Designing a nanobody against 8-oxo-dGTP diphosphatase

This site on 8-oxo-dGTP diphosphatase mixes charged side chains, hydrophobic patches and exposed loop backbone. A binder must cover the oily surfaces while compensating the polar groups for the water it displaces. All structures and outcomes described here, however plausible, are computed rather than measured.

Target sequence: MGTIRVVCGVIFNEGRILLCRRKPEKSLGGYWEFPGGKIEVGETEEESLYRELQEELGIRVEIERYFKSVVHDYDGFTIELIAYICRSGQSVCVLTDHDEYQWVDKSELLNWKLAPADVPIANELCFMEQKMREG

Starting nanobody sequence: QLQLVESGGGLVQAGGSLRLSCTASGFADRMGWFRQGPGKEREFVASIFWDDGFTYYADSVKGRFTISRDNAKNTLYLQMNSLKSEDTAVYYCAAERITEPFLRDEWQYWGKGTRVTVSS

Predicted starting complex, target first:
């Protein structure tokens, strides 16, 4: 019913977060995003995320938890971008929908030319309070 | 609506040069060129971000084609040098506005195209 659901991973490796740049020939080409894709019929959000990350980047992740959804209402339809916190011990093995990737410090996310839907996710991450590490 | 009008196509001998233009009726965040050869699918040629001028090129045209813009005229250019018969195609100007919804893999606005024929 007019809502397109997209899942993405906020993927941590050694305290840094993965950003990927969309191939120039695609819509929003040259913009950076948290990797993911559209949820297919019959998939859960987590199933879709596992599939998309394997297909696009060749990586396996551990999904820790739901993080945030960004809903954009446009004339005639709605986009819902659903972000999950993930961890990976792997580096990117392939690039199919992207032409570049970078592991970035959380505090630097907003310095990147992010796709519009990814900006609110990055903004919340920049101000996210870290778990207390000292006792 | 954003209107895009290409010009500058024509017949040129292999090894020659041609300059395409595309005039936009309003603002675009980035613009680019695609082409479609006879019996082939449309393919990316080059793009440019309107604000900072950063460019991308398909491998098949790197070193031979140069994309550029004139902000004052809202005009996009494609300088095509060292043309080959494989460059024969209809060339399409395309544009995007990031403030509009992007739900597809394709760019939002397209011109009608201008034909380039490279002869031996």
């Amino acid at each position: 019913m007019g809502t397109i659901r997209v899942v993405c991973g906020v993927i941590f490796n050694e305290g840094r977060i993965l950003l990927c740049r969309r191939k120039p020939e695609k819509s929003l080409g040259g913009y950076w995003e948290f990797p993911g894709g559209k949820i297919e019929v019959g998939e859960t959000e987590e199933e879709s995320l596992y599939r998309e990350l394997q297909e696009e980047l060749g990586i396996r992740v551990e999904i820790e938890r739901y993080f945030k959804s960004v809903v954009h209402d446009y004339d005639g339809f709605t986009i819902e971008l659903i972000a999950y916190i993930c961890r990976s011990g792997q580096s990117v093995c392939v690039l199919t929908d992207h032409d570049e990737y970078q592991w970035v410090d959380k505090s630097e996310l907003l310095n990147w030319k992010l796709a519009p839907a990814d900006v609110p996710i990055a903004n919340e991450l920049c101000f996210m309070e870290q778990k207390m590490r000292e006792g | 609506q954003l209107q895009l009008v290409e010009s500058g196509g024509g017949l040129v001998q292999a090894g020659g040069s041609l300059r395409l233009s595309c005039t936009a009726s309003g603002f675009a965040d980035r613009m680019g060129w695609f082409r479609q050869g006879p019996g082939k699918e449309r393919e990316f040629v080059a793009s440019i971000f309107w604000d900072d001028g950063f460019t991308y090129y398909a491998d098949s045209v790197k070193g031979r084609f140069t994309i550029s813009r004139d902000n004052a005229k809202n005009t996009l250019y494609l300088q095509m040098n060292s043309l080959k018969s494989e460059d024969t195609a209809v060339y399409y100007c395309a544009a995007e506005r990031i403030t509009e919804p992007f739900l597809r893999d394709e760019w939002q606005y397209w011109g009608k195209g201008t034909r380039v024929t490279v002869s031996s």

Numbering runs sequentially along each chain, without an antibody scheme. At the start, the binder's Arg30, Glu96, Asp105 and Trp107 hydrogen-bond to the target loop from Pro24 to Leu28. Every edit is to the binder, and each variant is built on, and compared with, the best design so far.

1. What does asparagine in place of Pro101 do, given that the proline has no lasting contact with the target? The variant scores below the starting design and is set aside. It cannot be placed reliably on the target, perhaps because proline's ring helps shape the binder's loop.

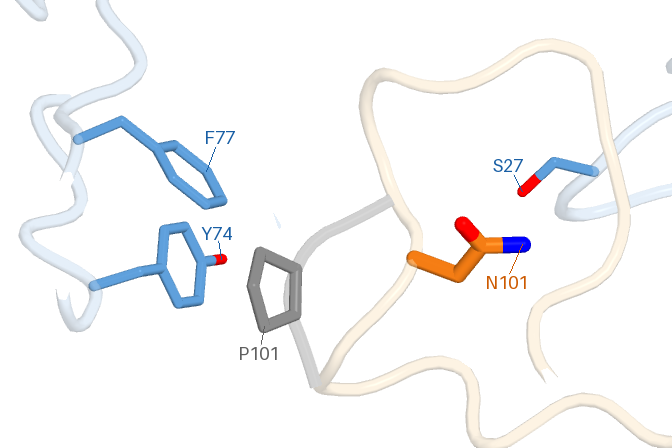
Asparagine (orange) in place of Pro101 (gray), overlaid on the earlier pose near target Ser27, Tyr74 and Phe77 (blue). In every panel, a dashed line is a polar contact in that particular model; the description keeps to bonds found in a majority of the models.

2. How does alanine in place of the same unengaged Pro101 fare? It scores about level with the starting design, so proline stays. Alanine rests against target Leu28, a small hydrophobic contact that may offset any lost rigidity.

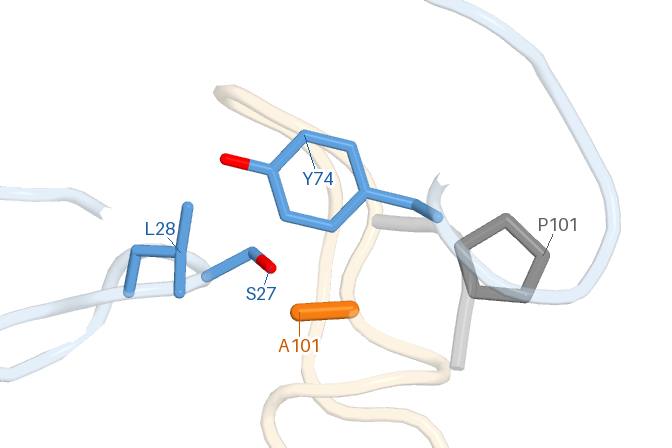
Alanine in place of Pro101, with target Ser27, Leu28 and Tyr74.

3. What follows from arginine in place of Phe102, whose ring lies against target Leu28? The edit is predicted to strengthen binding and is carried forward. Arg102 forms salt bridges with target Glu33 and Asp118, hydrogen-bonds to the Phe34 backbone, and fits against Val6, Gly36, Gly37 and Leu81. Its long chain and positive tip probably suit an acidic pocket with partly hydrophobic walls. Nearby, binder Glu100 gains a hydrogen bond to target Tyr74.

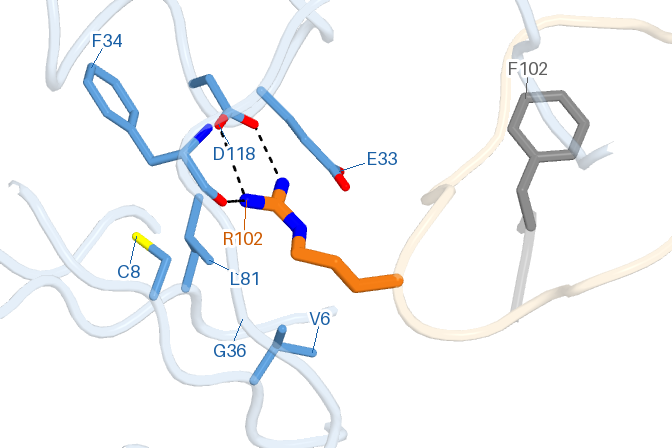
Arginine in place of Phe102, with target Val6, Glu33, Phe34 and Asp118.

4. What about glutamine in place of Glu96 together with histidine in place of Pro101? Glu96 hydrogen-bonds to target Ser27 and the Leu28 backbone, while Pro101 now touches target Arg22, Leu28 and Ala115. The pair scores far below the best design so far and is dropped. No dependable binding arrangement emerges, and the effects of the two edits cannot be separated.

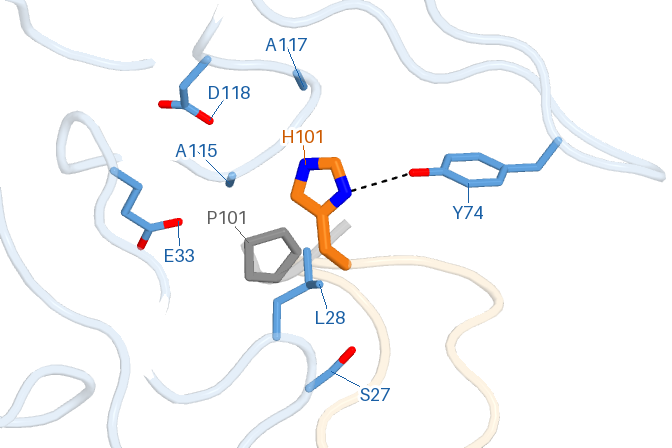
Histidine in place of Pro101, with target Ser27, Leu28, Glu33 and Ala115.

5. How does the loop respond to proline in place of Thr99, which only grazes target Ser27, Leu28, Tyr74 and Phe77? The edit is strongly disfavored by the calculation, and threonine stays. The binder's position becomes uncertain. Proline removes a backbone hydrogen-bond donor and restricts rotation, so it may distort the loop even where the side chain does little.

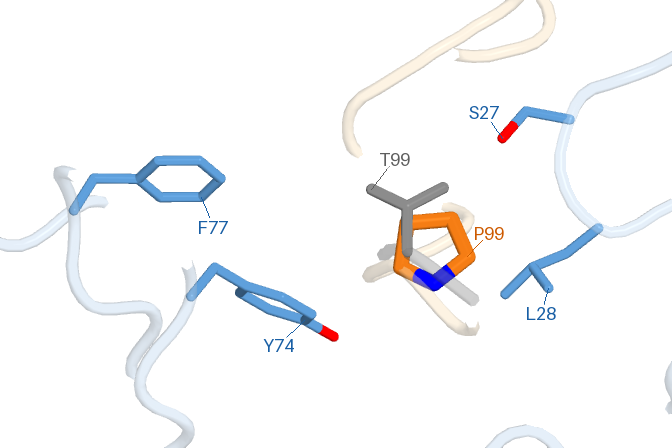
Proline in place of Thr99, with target Ser27, Leu28, Tyr74 and Phe77.

6. With Arg102 present, what does alanine in place of Pro101 do? Here the proline's backbone hydrogen-bonds to target Arg22, and the residue also meets target Leu28 and Ala115. The edit is expected to hurt and is not kept. Alanine merely brushes target Arg22, Ser27 and Leu28, and binder Glu100 loses its bond to target Tyr74. A formerly neutral edit now has a cost, probably because the loop sits differently around Arg102.

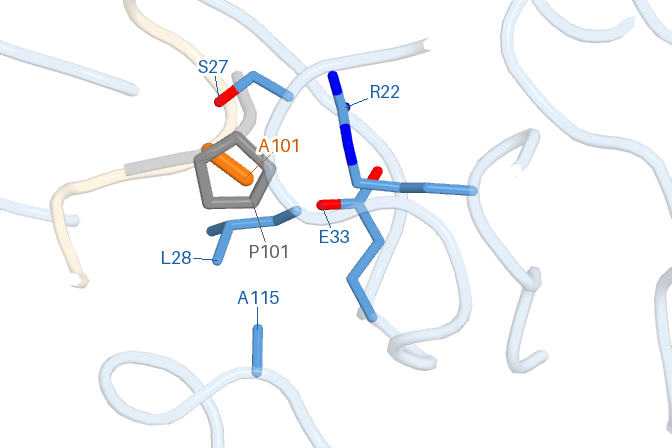
Alanine in place of Pro101, with target Arg22, Leu28 and Ala115.

7. What comes of valine in place of Glu100, which hydrogen-bonds to target Tyr74 and lies against Phe77 and Ile79? The variant scores below the best design so far, so glutamate remains. Valine retains only the contact with target Ile79. It cannot form the side-chain hydrogen bond and seems too short to reach the aromatic rings.

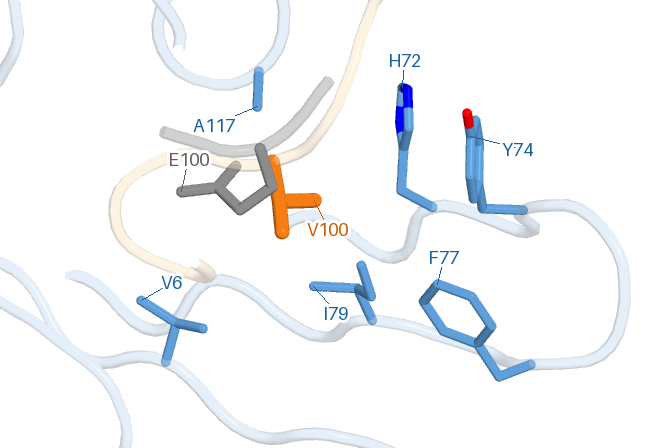
Valine in place of Glu100, with target Tyr74, Phe77 and Ile79.

8. How do serine in place of Thr99 and aspartate in place of Leu103 fare together? Thr99 only skims the target, whereas Leu103 contacts target Ile4, Val6, Lys38 and Phe77. The pair is predicted to weaken binding and is left behind. Ser99 meets target Tyr74, and Asp103 forms a salt bridge with target Lys38 but gives up leucine's other contacts. An ion pair may not repay that hydrophobic loss, though neither edit is tested alone.

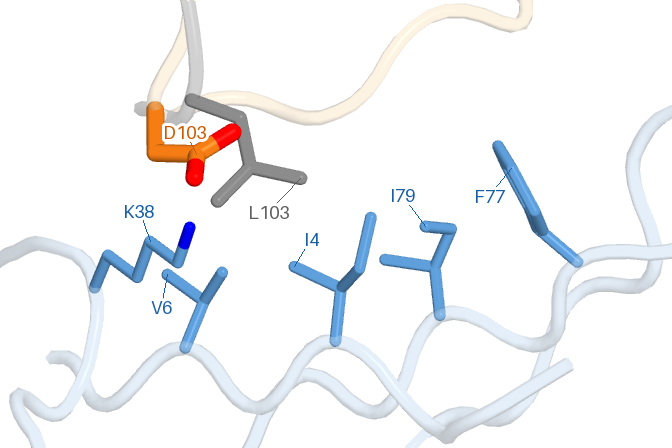
Aspartate in place of Leu103, with target Ile4, Val6, Lys38 and Phe77.

9. What happens with threonine in place of Glu96 and leucine in place of Glu100? The first glutamate hydrogen-bonds to target Ser27 and Leu28, the second to target Tyr74. This variant falls far below the best design so far, and both glutamates stay. It finds no convincing placement, possibly because polar anchors on separate parts of the site disappear together.

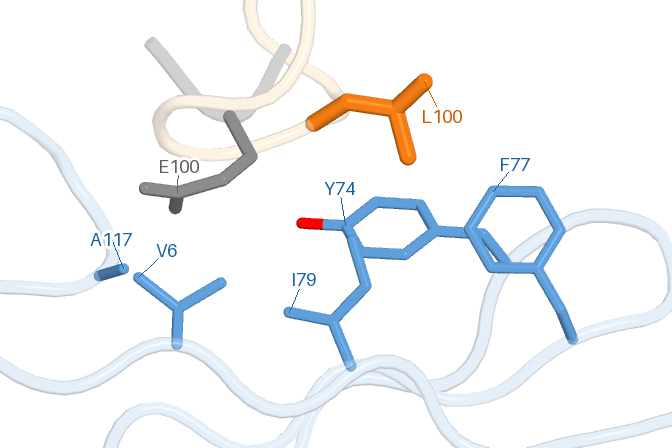
Leucine in place of Glu100, with target Val6, Tyr74, Phe77 and Ile79.

10. What does asparagine in place of Pro101 do now that the proline engages target Arg22, Leu28 and Ala115? It is expected to hurt greatly and is discarded. Asn101 lies instead against target Tyr74, Phe77 and Ile79, while binder Glu100 loses its hold on both aromatic rings. The loop appears to rearrange, displacing a useful neighbor.

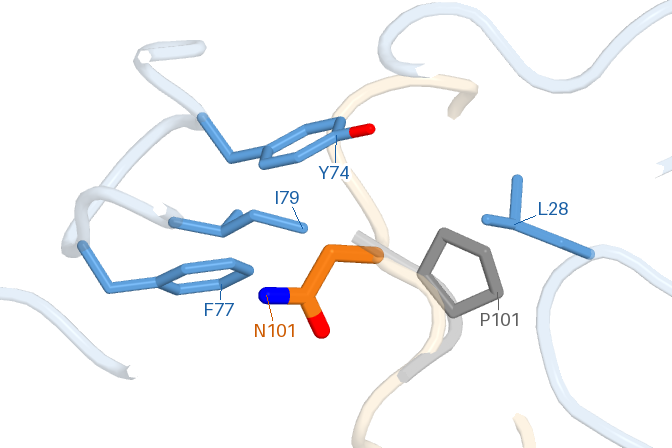
Asparagine in place of Pro101, with target Leu28, Tyr74, Phe77 and Ile79.

11. What about isoleucine in place of Glu100 plus asparagine in place of Asp105? Glu100 bonds to target Tyr74, while Asp105 shares a backbone hydrogen bond with target Ser27 and sits near the similarly charged target Asp97. The calculation heavily disfavors the pair, which is dropped. With no trustworthy model of the complex, contacts cannot explain the result, and any relief of charge repulsion goes unseen.

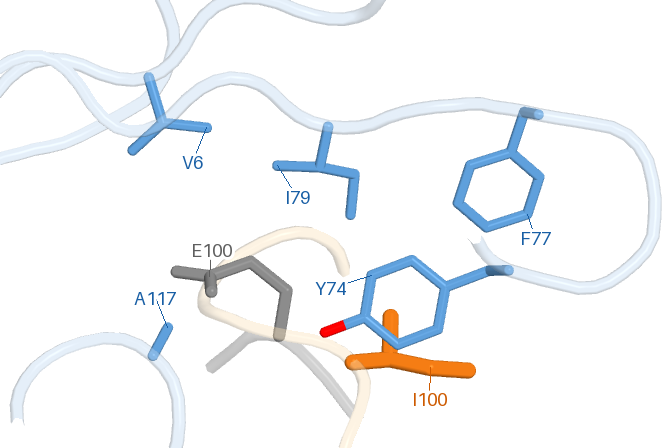
Isoleucine in place of Glu100, with target Val6, Tyr74, Phe77 and Ile79.

12. How does the site receive tryptophan in place of both Glu100 and Arg102? The glutamate bonds to target Tyr74, and the arginine pairs with target Glu33 and Asp118. The variant scores below the best design so far and is not adopted. Trp100 spreads across target Val70, His72, Ile79, Leu81 and Ala117, but Trp102 hardly reaches target Ser27 and Ile79. The added packing may partly cushion the loss of the salt bridges.

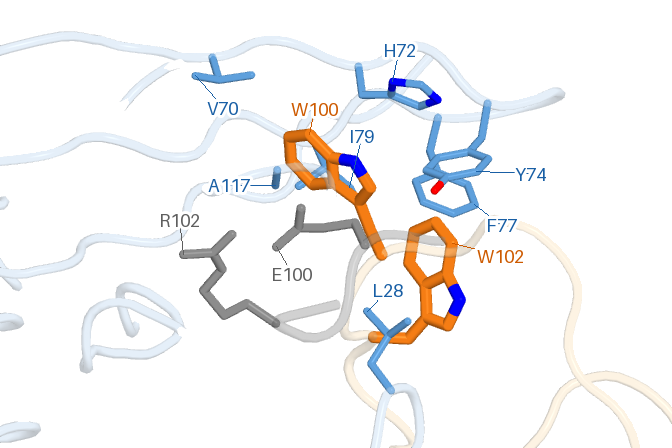
Tryptophan in place of Glu100 and Arg102, with target Val70, His72, Ile79 and Ala117.

13. What results from tryptophan in place of Glu96 and methionine in place of Pro101? The old residues hydrogen-bond to target Ser27 and Arg22, respectively, and both touch target Leu28. Binding is predicted to weaken sharply, so neither edit is kept. The binder's placement is unresolved. Crowding, lost hydrogen bonds or a looser loop could each contribute.

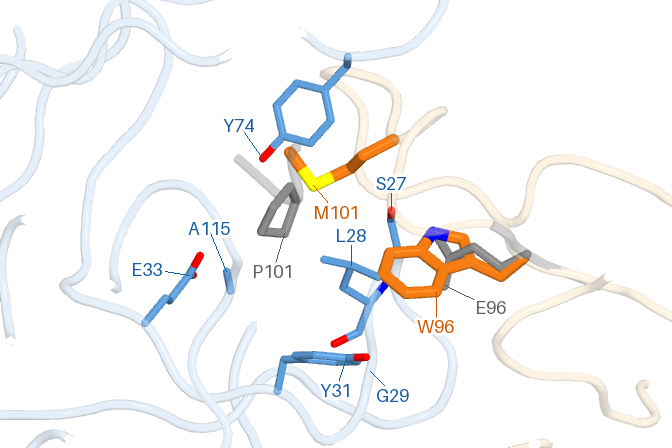
Tryptophan in place of Glu96 and methionine in place of Pro101, overlaid on the earlier pose near target Ser27, Leu28 and Tyr31.

14. What is the effect of tyrosine in place of Phe49, which rests on target Gly30, Tyr31 and Lys113? The edit is favored by the calculation and joins Arg102 in the best design so far. The ring stays against target Tyr31, and the residue gains a hydrogen bond to the target's Gly29 backbone, a likely benefit of the added hydroxyl. Salt bridges also appear from binder Asp52 to target Lys113 and from binder Arg97 to target Asp75.

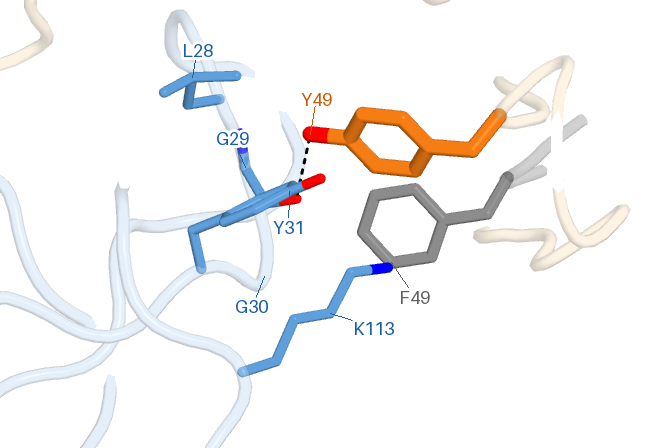
Tyrosine in place of Phe49, with target Gly29, Tyr31 and Lys113.

15. How do serine in place of Trp50 and isoleucine in place of Tyr56 fare? Trp50 has no persistent target contact, and Tyr56 leans on target Pro24. Together the edits are expected to help, and both are carried forward. Ser50 likewise makes no lasting contact, and Ile56 still meets Pro24, so these contacts do not explain the gain. Smaller side chains may let neighbors settle, since binder Tyr49 now reaches target Leu28 and binder Phe54 reaches target Lys113. Neither edit can take sole credit.

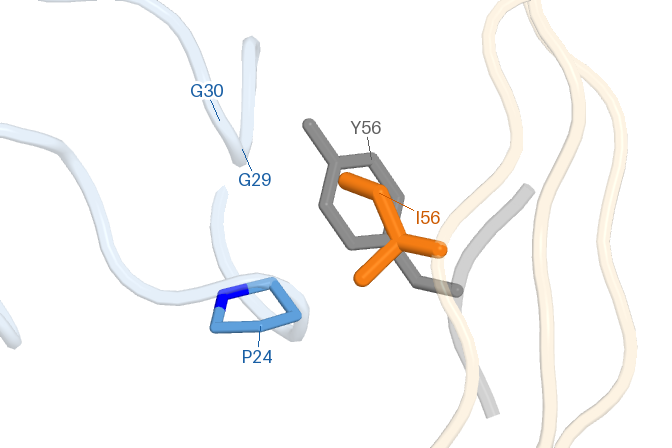
Isoleucine in place of Tyr56, with target Pro24, Gly29 and Gly30.

16. What happens with phenylalanine in place of both Tyr49 and Arg102? Tyr49 bonds to the backbone of target Gly29, and Arg102 bridges target Glu33 and Asp118. The variant scores far below the best design so far and is set aside. The binder shifts, with Phe49 on target Gly30, Tyr31 and Lys113, and Phe102 touching only target Ile79. Losing the polar bonds at both positions is the likely cause, in line with the earlier single edits.

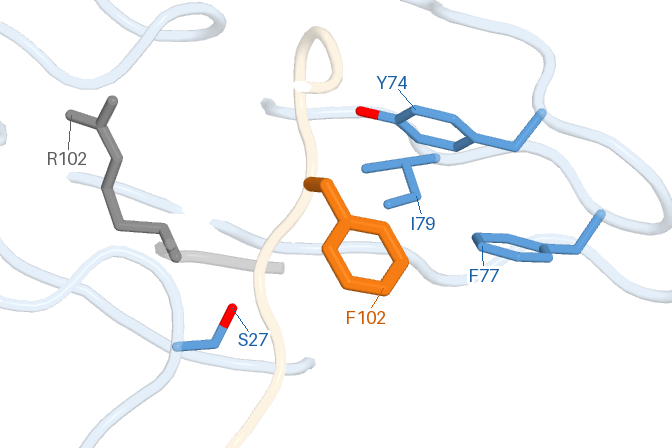
Phenylalanine in place of Arg102, with target Ser27, Tyr74, Phe77 and Ile79.

17. What does glutamate in place of Arg30 do, where the arginine hydrogen-bonds to the backbone of target Pro24 and Lys26? The charge reversal is disfavored by the calculation, and arginine stays. Glu30 bonds to target Ser27 and the Leu28 backbone, but binder Glu96 loses target Ser27 and binder Tyr49 loses its bond to target Gly29. The new glutamate seems to compete for a spot that Glu96 already serves.

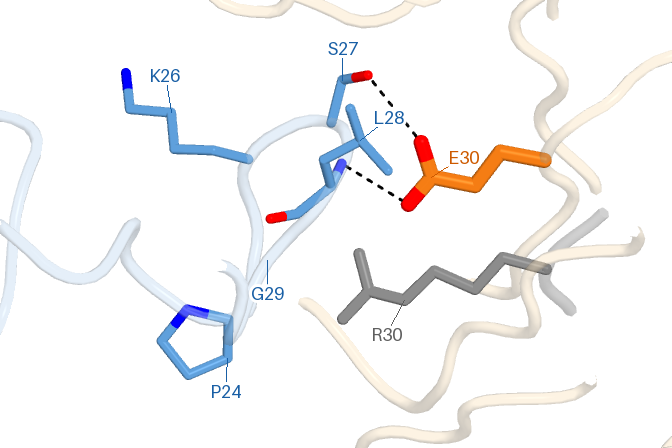
Glutamate in place of Arg30, with target Pro24, Lys26, Ser27 and Leu28.

18. How does glutamine in place of Arg102, the partner of target Glu33 and Asp118, compare? It is predicted to weaken binding greatly and is not kept. Gln102 holds no stable contact with the target, and binder Pro101 loses its packing against target Arg22 and Ser27. Polarity alone appears insufficient without arginine's reach and charge.

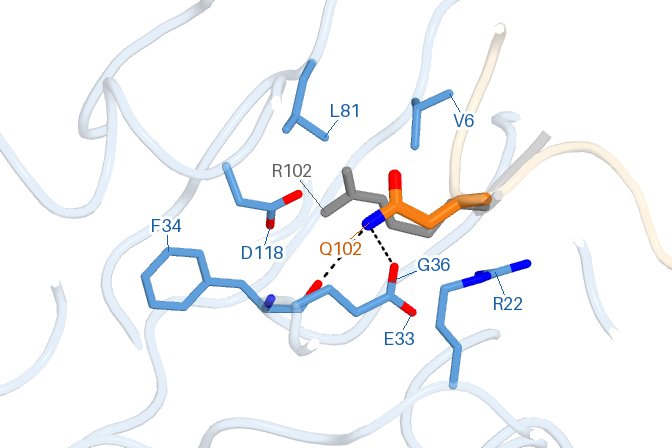
Glutamine in place of Arg102, with target Glu33, Phe34 and Asp118.

The best design overall is variant 15, which scores far above the start and has a confidently predicted interface. It carries tyrosine in place of Phe49, serine in place of Trp50, isoleucine in place of Tyr56 and arginine in place of Phe102.

Final nanobody sequence: QLQLVESGGGLVQAGGSLRLSCTASGFADRMGWFRQGPGKEREFVASIYSDDGFTIYADSVKGRFTISRDNAKNTLYLQMNSLKSEDTAVYYCAAERITEPRLRDEWQYWGKGTRVTVSS

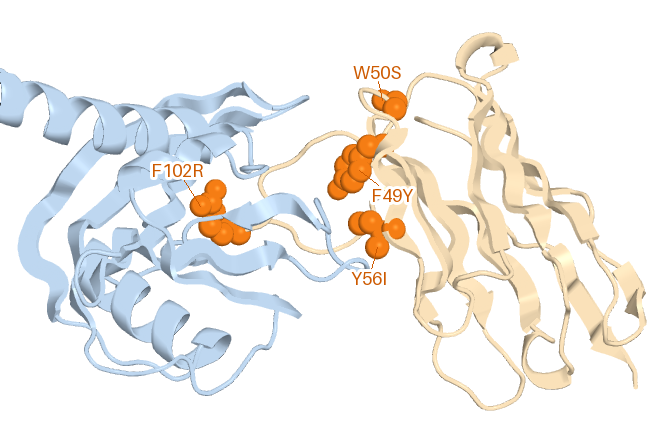
The whole final complex, with the target pale blue, the binder pale orange and the side chains that differ from the start as orange spheres.

Above all, the predictions favor arginine at binder position 102, reaching target Glu33, Asp118 and the Phe34 backbone. Around it, they favor proline at 101 against target Arg22 and Leu28, glutamate at 100 beside target Tyr74 and Ile79, and probably a hydrophobic residue such as leucine at 103. Glu100 ends up near the like charge of target Glu33 and without its earlier hydrogen bond, yet every variant with a hydrophobic replacement scores lower.

Along the target loop from Pro24 to Gly29, the predictions favor hydrogen-bond partners for the exposed backbone: the binder's Arg30, Tyr49 and Glu96, supported by Asp105 and Trp107. The case for Glu96 and Asp105 rests on contacts and paired edits, and that for Trp107 on contacts alone. The smaller Ser50 and Ile56 are favored as a pair. The calculations argue against a neutral residue at binder position 102, replacing Pro101 once Arg102 is present, proline at 99, and new polar contacts that come at the expense of existing ones.